The target is a winged helix DNA-binding domain-containing protein.

Target sequence: MPELPELNPVIHGKLRLALLSLLSGVDEAEFTWLRSRTGSTDGNLGAQLMKLEEAGYVTVEKRFVQRKPQTLYRMTEAGRAALTEYVQALKQLLGGAIVS

Starting nanobody, numbered sequentially along the chain: QVKLEESGGGLVQAGGSLRLSCAASGSTDSIHVMGWFRQAPGKEREFVADISWSDDSTYYADSVKGRFTIYRDNYKNTVYLQMNSLKPEDTAVYYCNAILLPLYDFYWGQGTQVTVSS

In silico complex, binder last:
């Protein structure tokens, strides 16, 4: 029997998966935009983004543009690769369950 | 830049209570949210509760609702976590967290151990 794929534990969580999915569709996103899209609290959102940053999947840039503060997140190349591997592993897991 | 100092952890029997405190010092004018996370051995740090400085709105993890109460003292820039009906699964290092505006800078305390014996 083929071994069941392991799902990346950094990505395998409702909020962290949602964050990477959102970031995969934009060049960068503000903290407040991510909060509105996920419906999360500031505390939990920040903690989850920090987990992704520690894993090397996301970077953060904090700046002022025309005196307006911005806290911007971007998916890294490593994050995009990890999300792709996660999706492939999930498809394999679900395909096995569905086909049988 | 803020510094967070937790206190109030310790050893308690199941069913007991503890109150954690976290005092913020430094550039405290920008505090937006303060709260608590916890980390049990071999597990990820997880959200427990937080409170907004603007309107005192509170949020709780489902695992602690009805047992834990977060509140603050505006005068002292201090947040408290009253933990009642403690269970062995509440055993963890509890970390204070603060979020500062305008850039959403996150700050963490060093943690305080809470151990609940059966």
């Amino acid at each position: 029997m083929p071994e069941l794929p392991e799902l990346n534990p950094v990505i395998h969580g409702k909020l962290r998966l949602a964050l990477l999915s959102l970031l995969s569709g934009v060049d960068e996103a503000e903290f407040t935009w991510l909060r509105s899209r996920t419906g999360s609290t500031d505390g939990n959102l920040g903690a989850q983004l920090m987990k992704l940053e520690e894993a090397g999947y996301v970077t953060v840039e904090k700046r002022f543009v025309q005196r307006k503060p911005q806290t911007l997140y971007r998916m890294t190349e490593a994050g995009r690769a990890a999300l792709t591997e996660y999706v492939q592993a999930l498809k394999q897991l679900l395909g096995g369950a569905i086909v049988s | 830049q803020v510094k967070l100092e937790e206190s109030g952890g310790g050893l308690v029997q199941a069913g007991g209570s503890l109150r954690l405190s976290c005092a913020a010092s430094g550039s405290t004018d920008s505090i937006h949210v303060m709260g608590w996370f916890r980390q049990a051995p071999g597990k990820e740090r997880e959200f427990v509760a937080d409170i907004s400085w603007s309107d005192d709105s509170t949020y709780y993890a489902d695992s602690v609702k009805g047992r834990f109460t977060i509140y603050r003292d505006n005068y002292k820039n201090t947040v408290y976590l009253q933990m009642n009906s403690l269970k062995p699964e509440d055993t963890a290092v509890y970390y204070c967290n603060a979020i500062l505006l305008p850039l959403y800078d996150f700050y963490w305390g060093q943690g305080t151990q809470v151990t609940v014996s059966s």

All structures and outcomes here are computational predictions of the binding interface, not measurements.

Problem: What's the verdict on the binder replacements Y104K+F106P?

Solution: Unfavourable, with far weaker predicted binding. In the starting binder's CDR3 loop, Y104 rests against target F31 and T32 and makes a backbone hydrogen bond to target K62, while F106 covers target F31, G43, G46 and M50. The candidate has no reliable placement on the target. Removing both rings from this largely nonpolar surface is a likely cause, though neither replacement can be blamed alone.

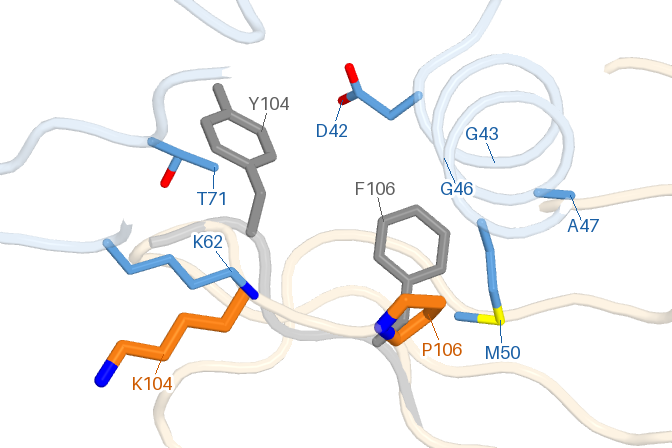
Y104K+F106P overlaid on the earlier pose near target G43, G46, M50 and K62, with old side chains gray, new ones orange and target residues blue. Only one of the repeated predictions is pictured each time, with dashes for its possible hydrogen bonds; the text counts only contacts that most of the models share.

Problem: What would you expect I99K to do to the strength of binding, if anything?

Solution: Probably weaken it greatly. Binder I99, in CDR3, lies against target D42. A lysine might seem a natural partner for that aspartate, yet no convincing complex emerges. The site may need compact nonpolar packing and leave a long, charged side chain too little room or water.

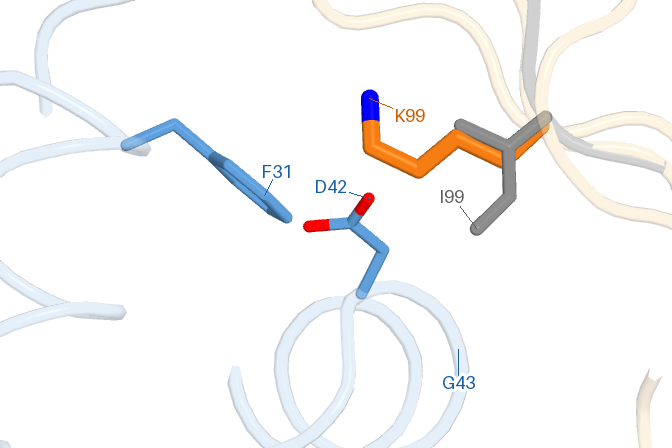
I99K overlaid on the earlier pose, beside target F31, D42 and G43.

Problem: Does Y104F weaken binding?

Solution: Yes, it is predicted to, severely. The binder loses only the hydroxyl of the ring that meets target F31 and T32, but its position on the target becomes uncertain. The contacts do not explain this, since the hydrogen bond to target K62 uses the binder's backbone, which phenylalanine retains.

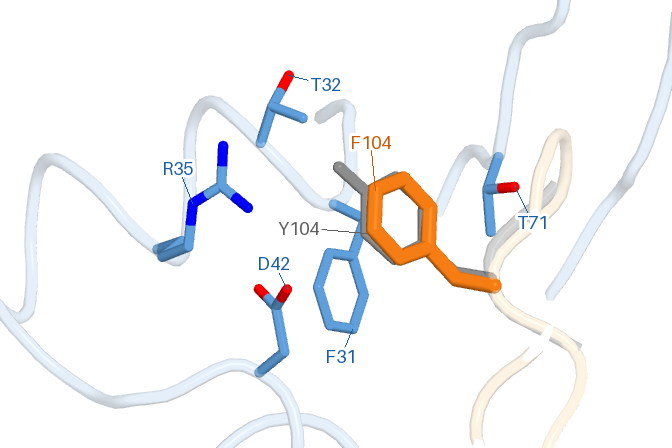
Y104F with target F31, T32, R35, D42 and T71.

Problem: Classify Y104W+F106L as affinity-enhancing, affinity-reducing or neutral.

Solution: Affinity-enhancing in the prediction, so this candidate becomes the incumbent, the design on which further replacements are made. Binder W104 keeps the contact with target F31 and T32 and reaches D42, although the backbone bond to target K62 goes. Binder L106 touches only M50 of the target patch that phenylalanine covered. Elsewhere, binder D50 gains a hydrogen bond to the backbone of target G43. A larger ring paired with a smaller neighbour may seat the loop better, but their separate contributions are unknown.

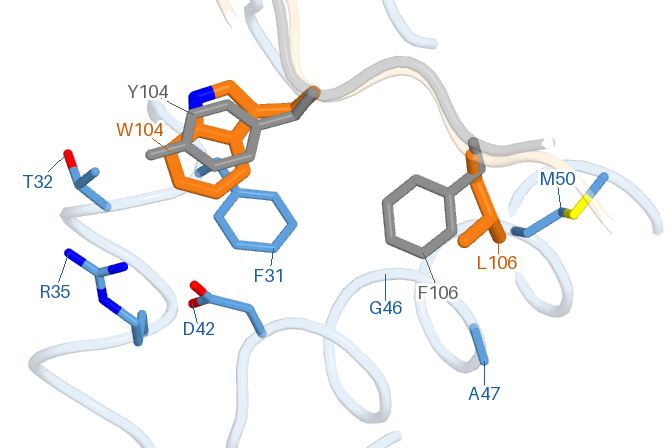
Y104W+F106L with target F31, T32, D42 and M50.

Problem: Where does I99Y+W104Y stand relative to the incumbent in binding the target?

Solution: Far behind, as modelled. The incumbent sets I99 against target D42 and W104 against target F31, T32 and D42, whereas the candidate finds no dependable binding mode. Tyrosine may be too bulky at binder position 99, and its return at 104 gives up the broader indole ring.

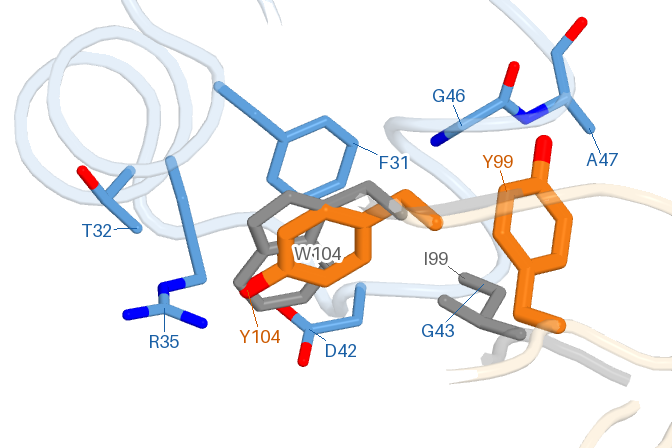
I99Y+W104Y with target F31, T32, D42 and G43.

Problem: What's the verdict on D50E?

Solution: Favourable: predicted binding improves, and E50 is carried forward. In the incumbent, this CDR2 aspartate hydrogen-bonds to target T41 and the backbone of G43. Glutamate keeps those bonds, adds one to the backbone of target D42 and nestles against that residue. Its extra methylene plausibly brings the carboxylate closer to the start of a target helix, where free backbone NH groups welcome negative charge. That appears to outweigh the nearby like charge of D42.

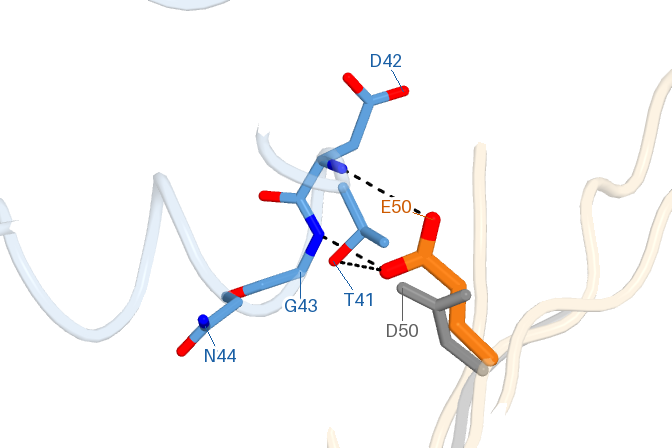
D50E with target T41, D42, G43 and N44.

Problem: What would you expect W104F+L106P to do to binding?

Solution: Probably weaken it a great deal. Binder F104 still meets target F31 and T32, but P106 loses leucine's hold on target M50 and finds no lasting substitute. Neighbouring binder residues shift too: I99 moves from target D42 to G43, and L103 from target F64 to Q70. The smaller ring and proline's constrained backbone may together reshape CDR3.

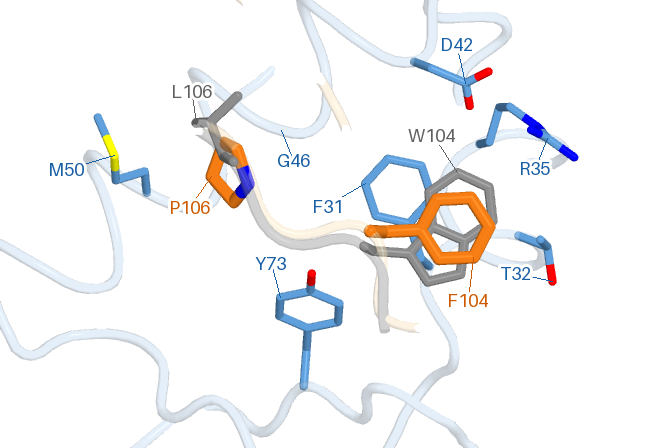
W104F+L106P with target F31, T32, G46 and M50.

Problem: Does L103I weaken binding?

Solution: Yes, the computed loss is large. Binder L103, in CDR3, lies across K62, F64 and P69 on the target's strands. Isoleucine preserves the K62 contact and the backbone hydrogen bond to target T71 but loses F64 and P69. New packing between binder E50 and target T41 does not compensate. Since the two side chains are isomers, shape is the likely issue: branching nearer the backbone seems to leave the nonpolar patch uncovered.

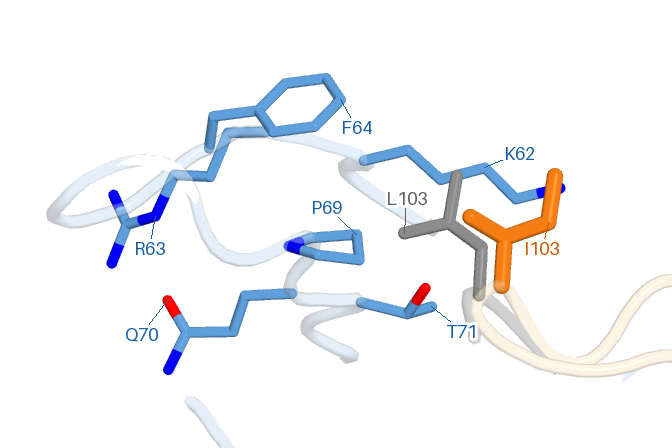
L103I with target K62, F64, P69 and T71.

Problem: Is N97H+L103F affinity-enhancing, affinity-reducing or neutral?

Solution: Affinity-enhancing, by prediction, and both replacements join the incumbent. At the base of the binder's CDR3, N97 only grazes target G43, whereas H97 sits against it. Binder F103 keeps all of leucine's contacts and adds target Q70. Binder I99 also gains target G43 and binder L106 gains target A47, while binder E50 loses its bond to target T41. Both rings plausibly fill spare space, though this candidate cannot divide the credit.

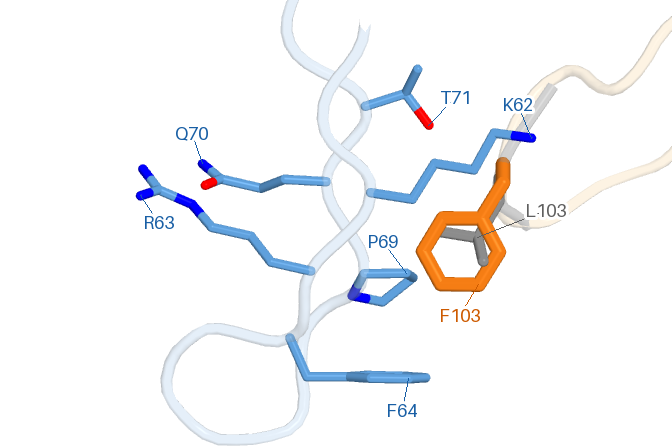
L103F with target K62, F64, P69, Q70 and T71.

Problem: Where does S52R stand against the incumbent?

Solution: About level in predicted binding, so the incumbent keeps S52. Neither serine nor arginine at this CDR2 position makes a persistent contact with the target. Even a big change in size and charge can apparently pass unnoticed when the side chain has no partner.

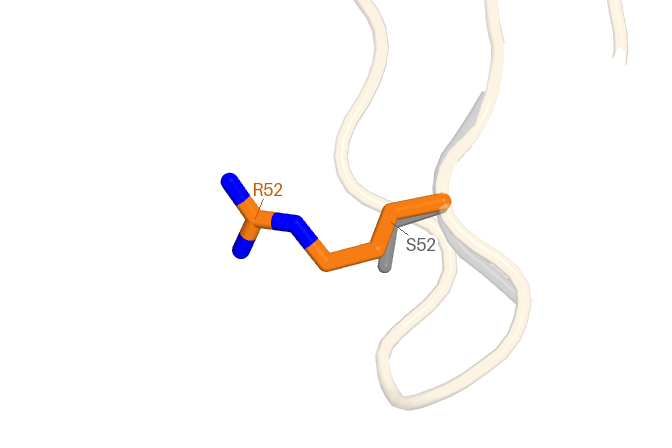
S52R, with no target residue close enough to be drawn.

Problem: What's the verdict on E50D+F103L?

Solution: Unfavourable, with much weaker binding in the model. Both binder positions revert to their starting residues. D50 bonds to the backbone of target G43 but no longer to that of D42, L103 lacks the contact with target Q70, and binder I99 slips off target G43. Keeping H97 in the binder does not seem to make up for the shorter reach of these side chains.

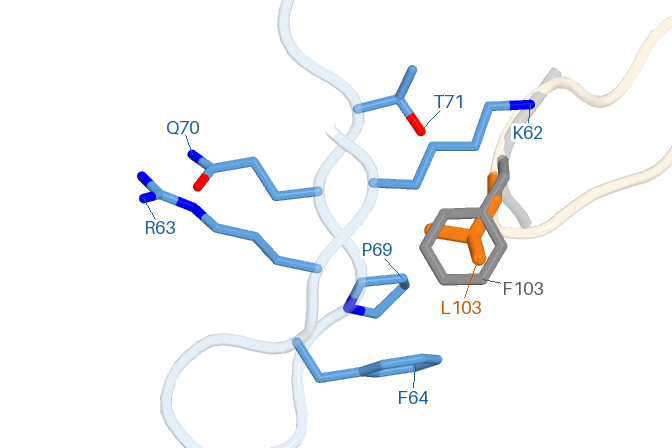
F103L with target K62, F64, P69 and Q70.

Problem: What effect on binding, if any, would you expect from E50L+L106D?

Solution: Probably a sharp weakening. No trustworthy arrangement of the complex is found, so only the old contacts offer clues. Leucine cannot make the side-chain hydrogen bonds that binder E50 forms with the backbone of target D42 and G43. Aspartate at binder position 106 would put a charge against nonpolar target A47 and M50. Either mismatch could be responsible.

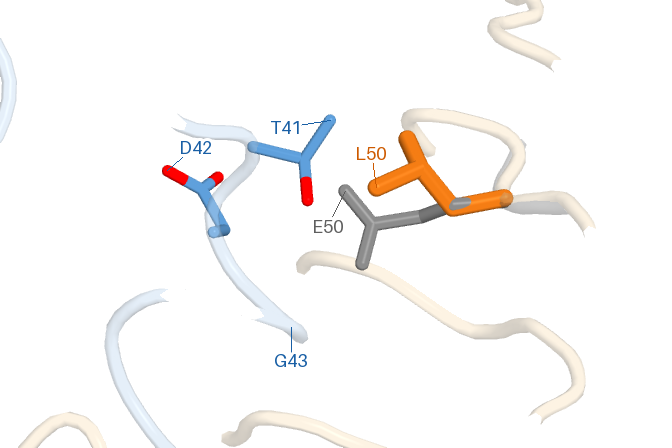
E50L overlaid on the earlier pose, beside target T41, D42 and G43.

Problem: Does F103P+D105N weaken binding?

Solution: Yes, by a wide predicted margin, and the candidate cannot be placed with confidence. Proline removes the binder ring that spans target K62, F64, P69 and Q70. It also lacks a backbone NH, which may disturb the bond to target T71. Asparagine, meanwhile, removes the charge behind the salt bridge from binder D105 to target K62.

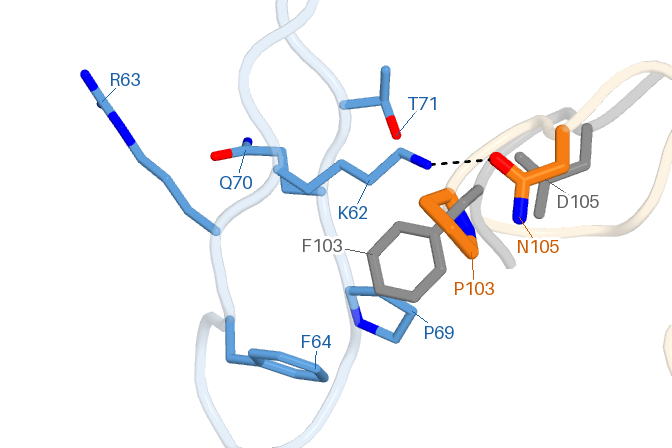
F103P+D105N with target K62, F64, P69 and T71.

Problem: Classify D105W as enhancing, reducing or neutral for affinity.

Solution: Affinity-reducing, as computed. Tryptophan at this CDR3 position leans on target K62 where aspartate forms a salt bridge. Binder F103 picks up a backbone hydrogen bond to target K62 and a contact with target R63, yet the candidate still falls short. Pairing the lysine's charge appears to be worth more than these additions.

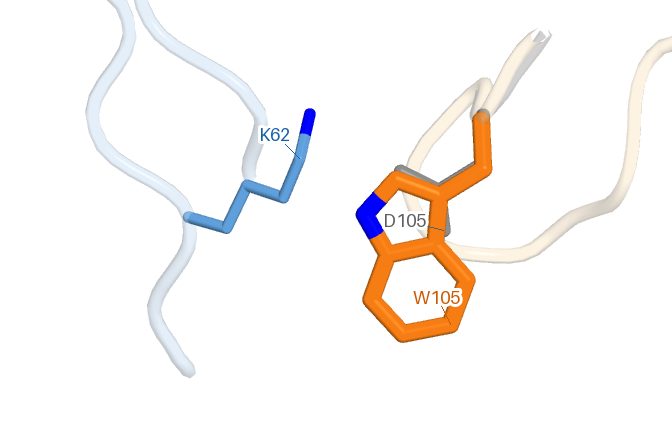
D105W with target K62.

Problem: How does F103A+W104I compare with the incumbent in binding the target?

Solution: It is predicted to fall far behind, with no well-defined bound position. Alanine leaves just a methyl group where binder F103 spreads over the target's strands, and isoleucine lacks the flat face that binder W104 offers target F31 and T32. Losing both aromatic surfaces probably leaves CDR3 too little to grip with.

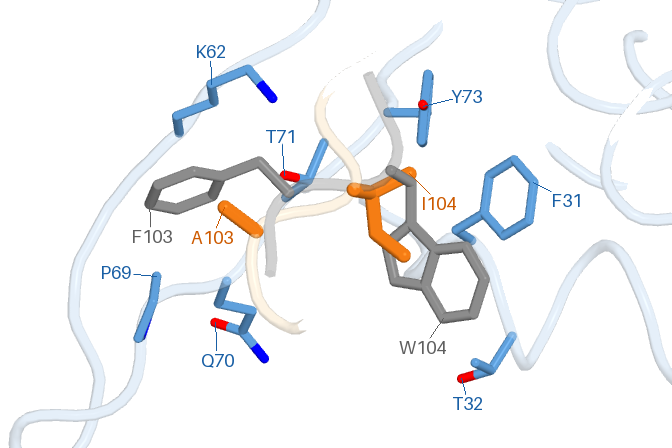
F103A+W104I with target F31, T32, K62, P69 and Q70.

Problem: What's the verdict on E50D+H97F?

Solution: Unfavourable, with weaker modelled binding. Binder F97 touches target G43 as histidine does, but binder D50 merely brushes target T41, D42 and G43, without glutamate's bonds to the backbone. Binder I99 also loses target G43. The missing hydrogen bonds are a plausible cause, although an effect of F97 cannot be excluded.

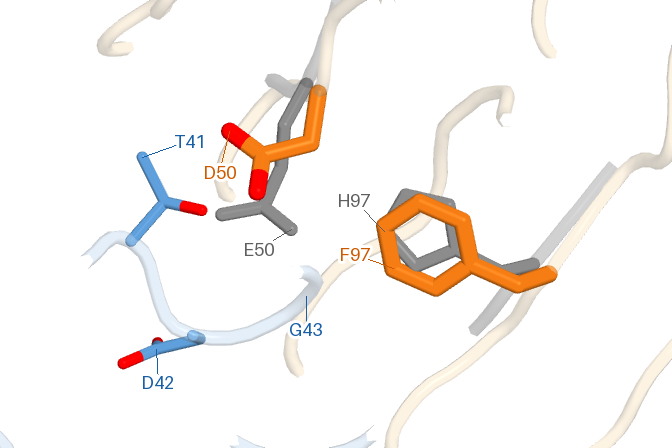
E50D+H97F with target T41, D42 and G43.

Problem: What would you expect E50Q+F103Q to do to the strength of binding?

Solution: Probably reduce it substantially. Binder Q50 holds the backbone of target G43 but releases D42. Binder Q103 gains a hydrogen bond to the backbone of target Q70 while giving up packing against that residue and target F64. Binder F37, I99 and L106 also lose target N44, G43 and A47, respectively. The interface seems to loosen broadly when neutral amides stand in for both the charge and the ring.

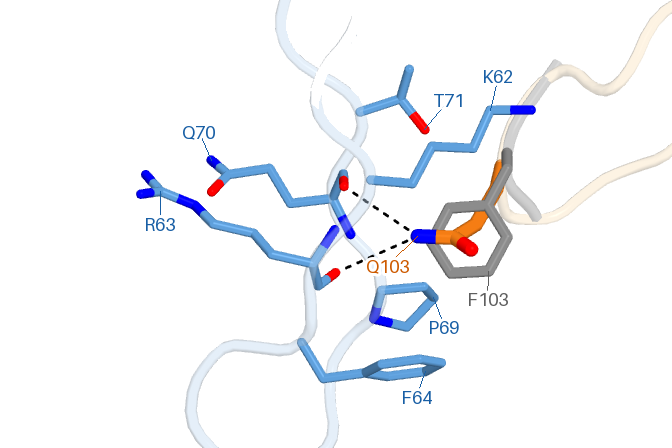
F103Q with target K62, F64, P69, Q70 and T71.

Problem: Does E50D+W104L weaken binding?

Solution: Yes, the expected drop is steep, and no credible bound structure results. Aspartate shortens the binder side chain that reaches the backbone of target D42 and G43, while leucine offers target F31 and T32 less surface than tryptophan. Both changes may contribute, and the incumbent stays.

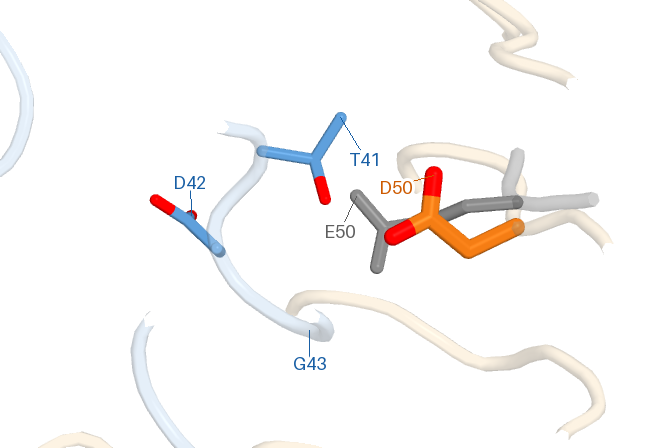
E50D with target T41, D42 and G43.

The best design overall carries D50E+N97H+L103F+Y104W+F106L. It is predicted to bind far better than the starting nanobody, and its interface is modelled with confidence.

Final sequence: QVKLEESGGGLVQAGGSLRLSCAASGSTDSIHVMGWFRQAPGKEREFVAEISWSDDSTYYADSVKGRFTIYRDNYKNTVYLQMNSLKPEDTAVYYCHAILLPFWDLYWGQGTQVTVSS

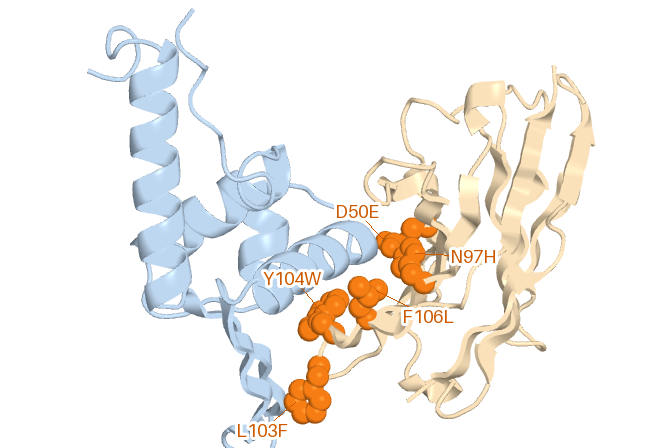
The whole final complex, with the target pale blue, the binder pale orange and the side chains that differ from the start as orange spheres.

Around target T41 to G43, the predictions favour glutamate at binder position 50, long enough to hydrogen-bond to the backbone of both D42 and G43. Binder I99 and H97 supply close packing there, although histidine's own contribution is never isolated. On the target's strands, they favour phenylalanine at binder position 103, covering target K62, F64, P69 and Q70, and aspartate at binder position 105 to pair with K62.

On the target's helices, the favoured pairing is binder W104 against target F31 and T32 with binder L106 against target A47 and M50. Unchanged binder residues complete the predicted interface, including H32 bonding to target D42, E44 pairing with target R16, and the aromatic F37, F47, Y59 and W108.

The predictions argue against lysine at binder position 99, isoleucine at 103, phenylalanine at 104 and trading the salt bridge at 105 for bulk. Judging from combined replacements, they also disfavour shortening or neutralising binder E50, and putting proline or small, polar or charged side chains where CDR3 covers nonpolar target surface.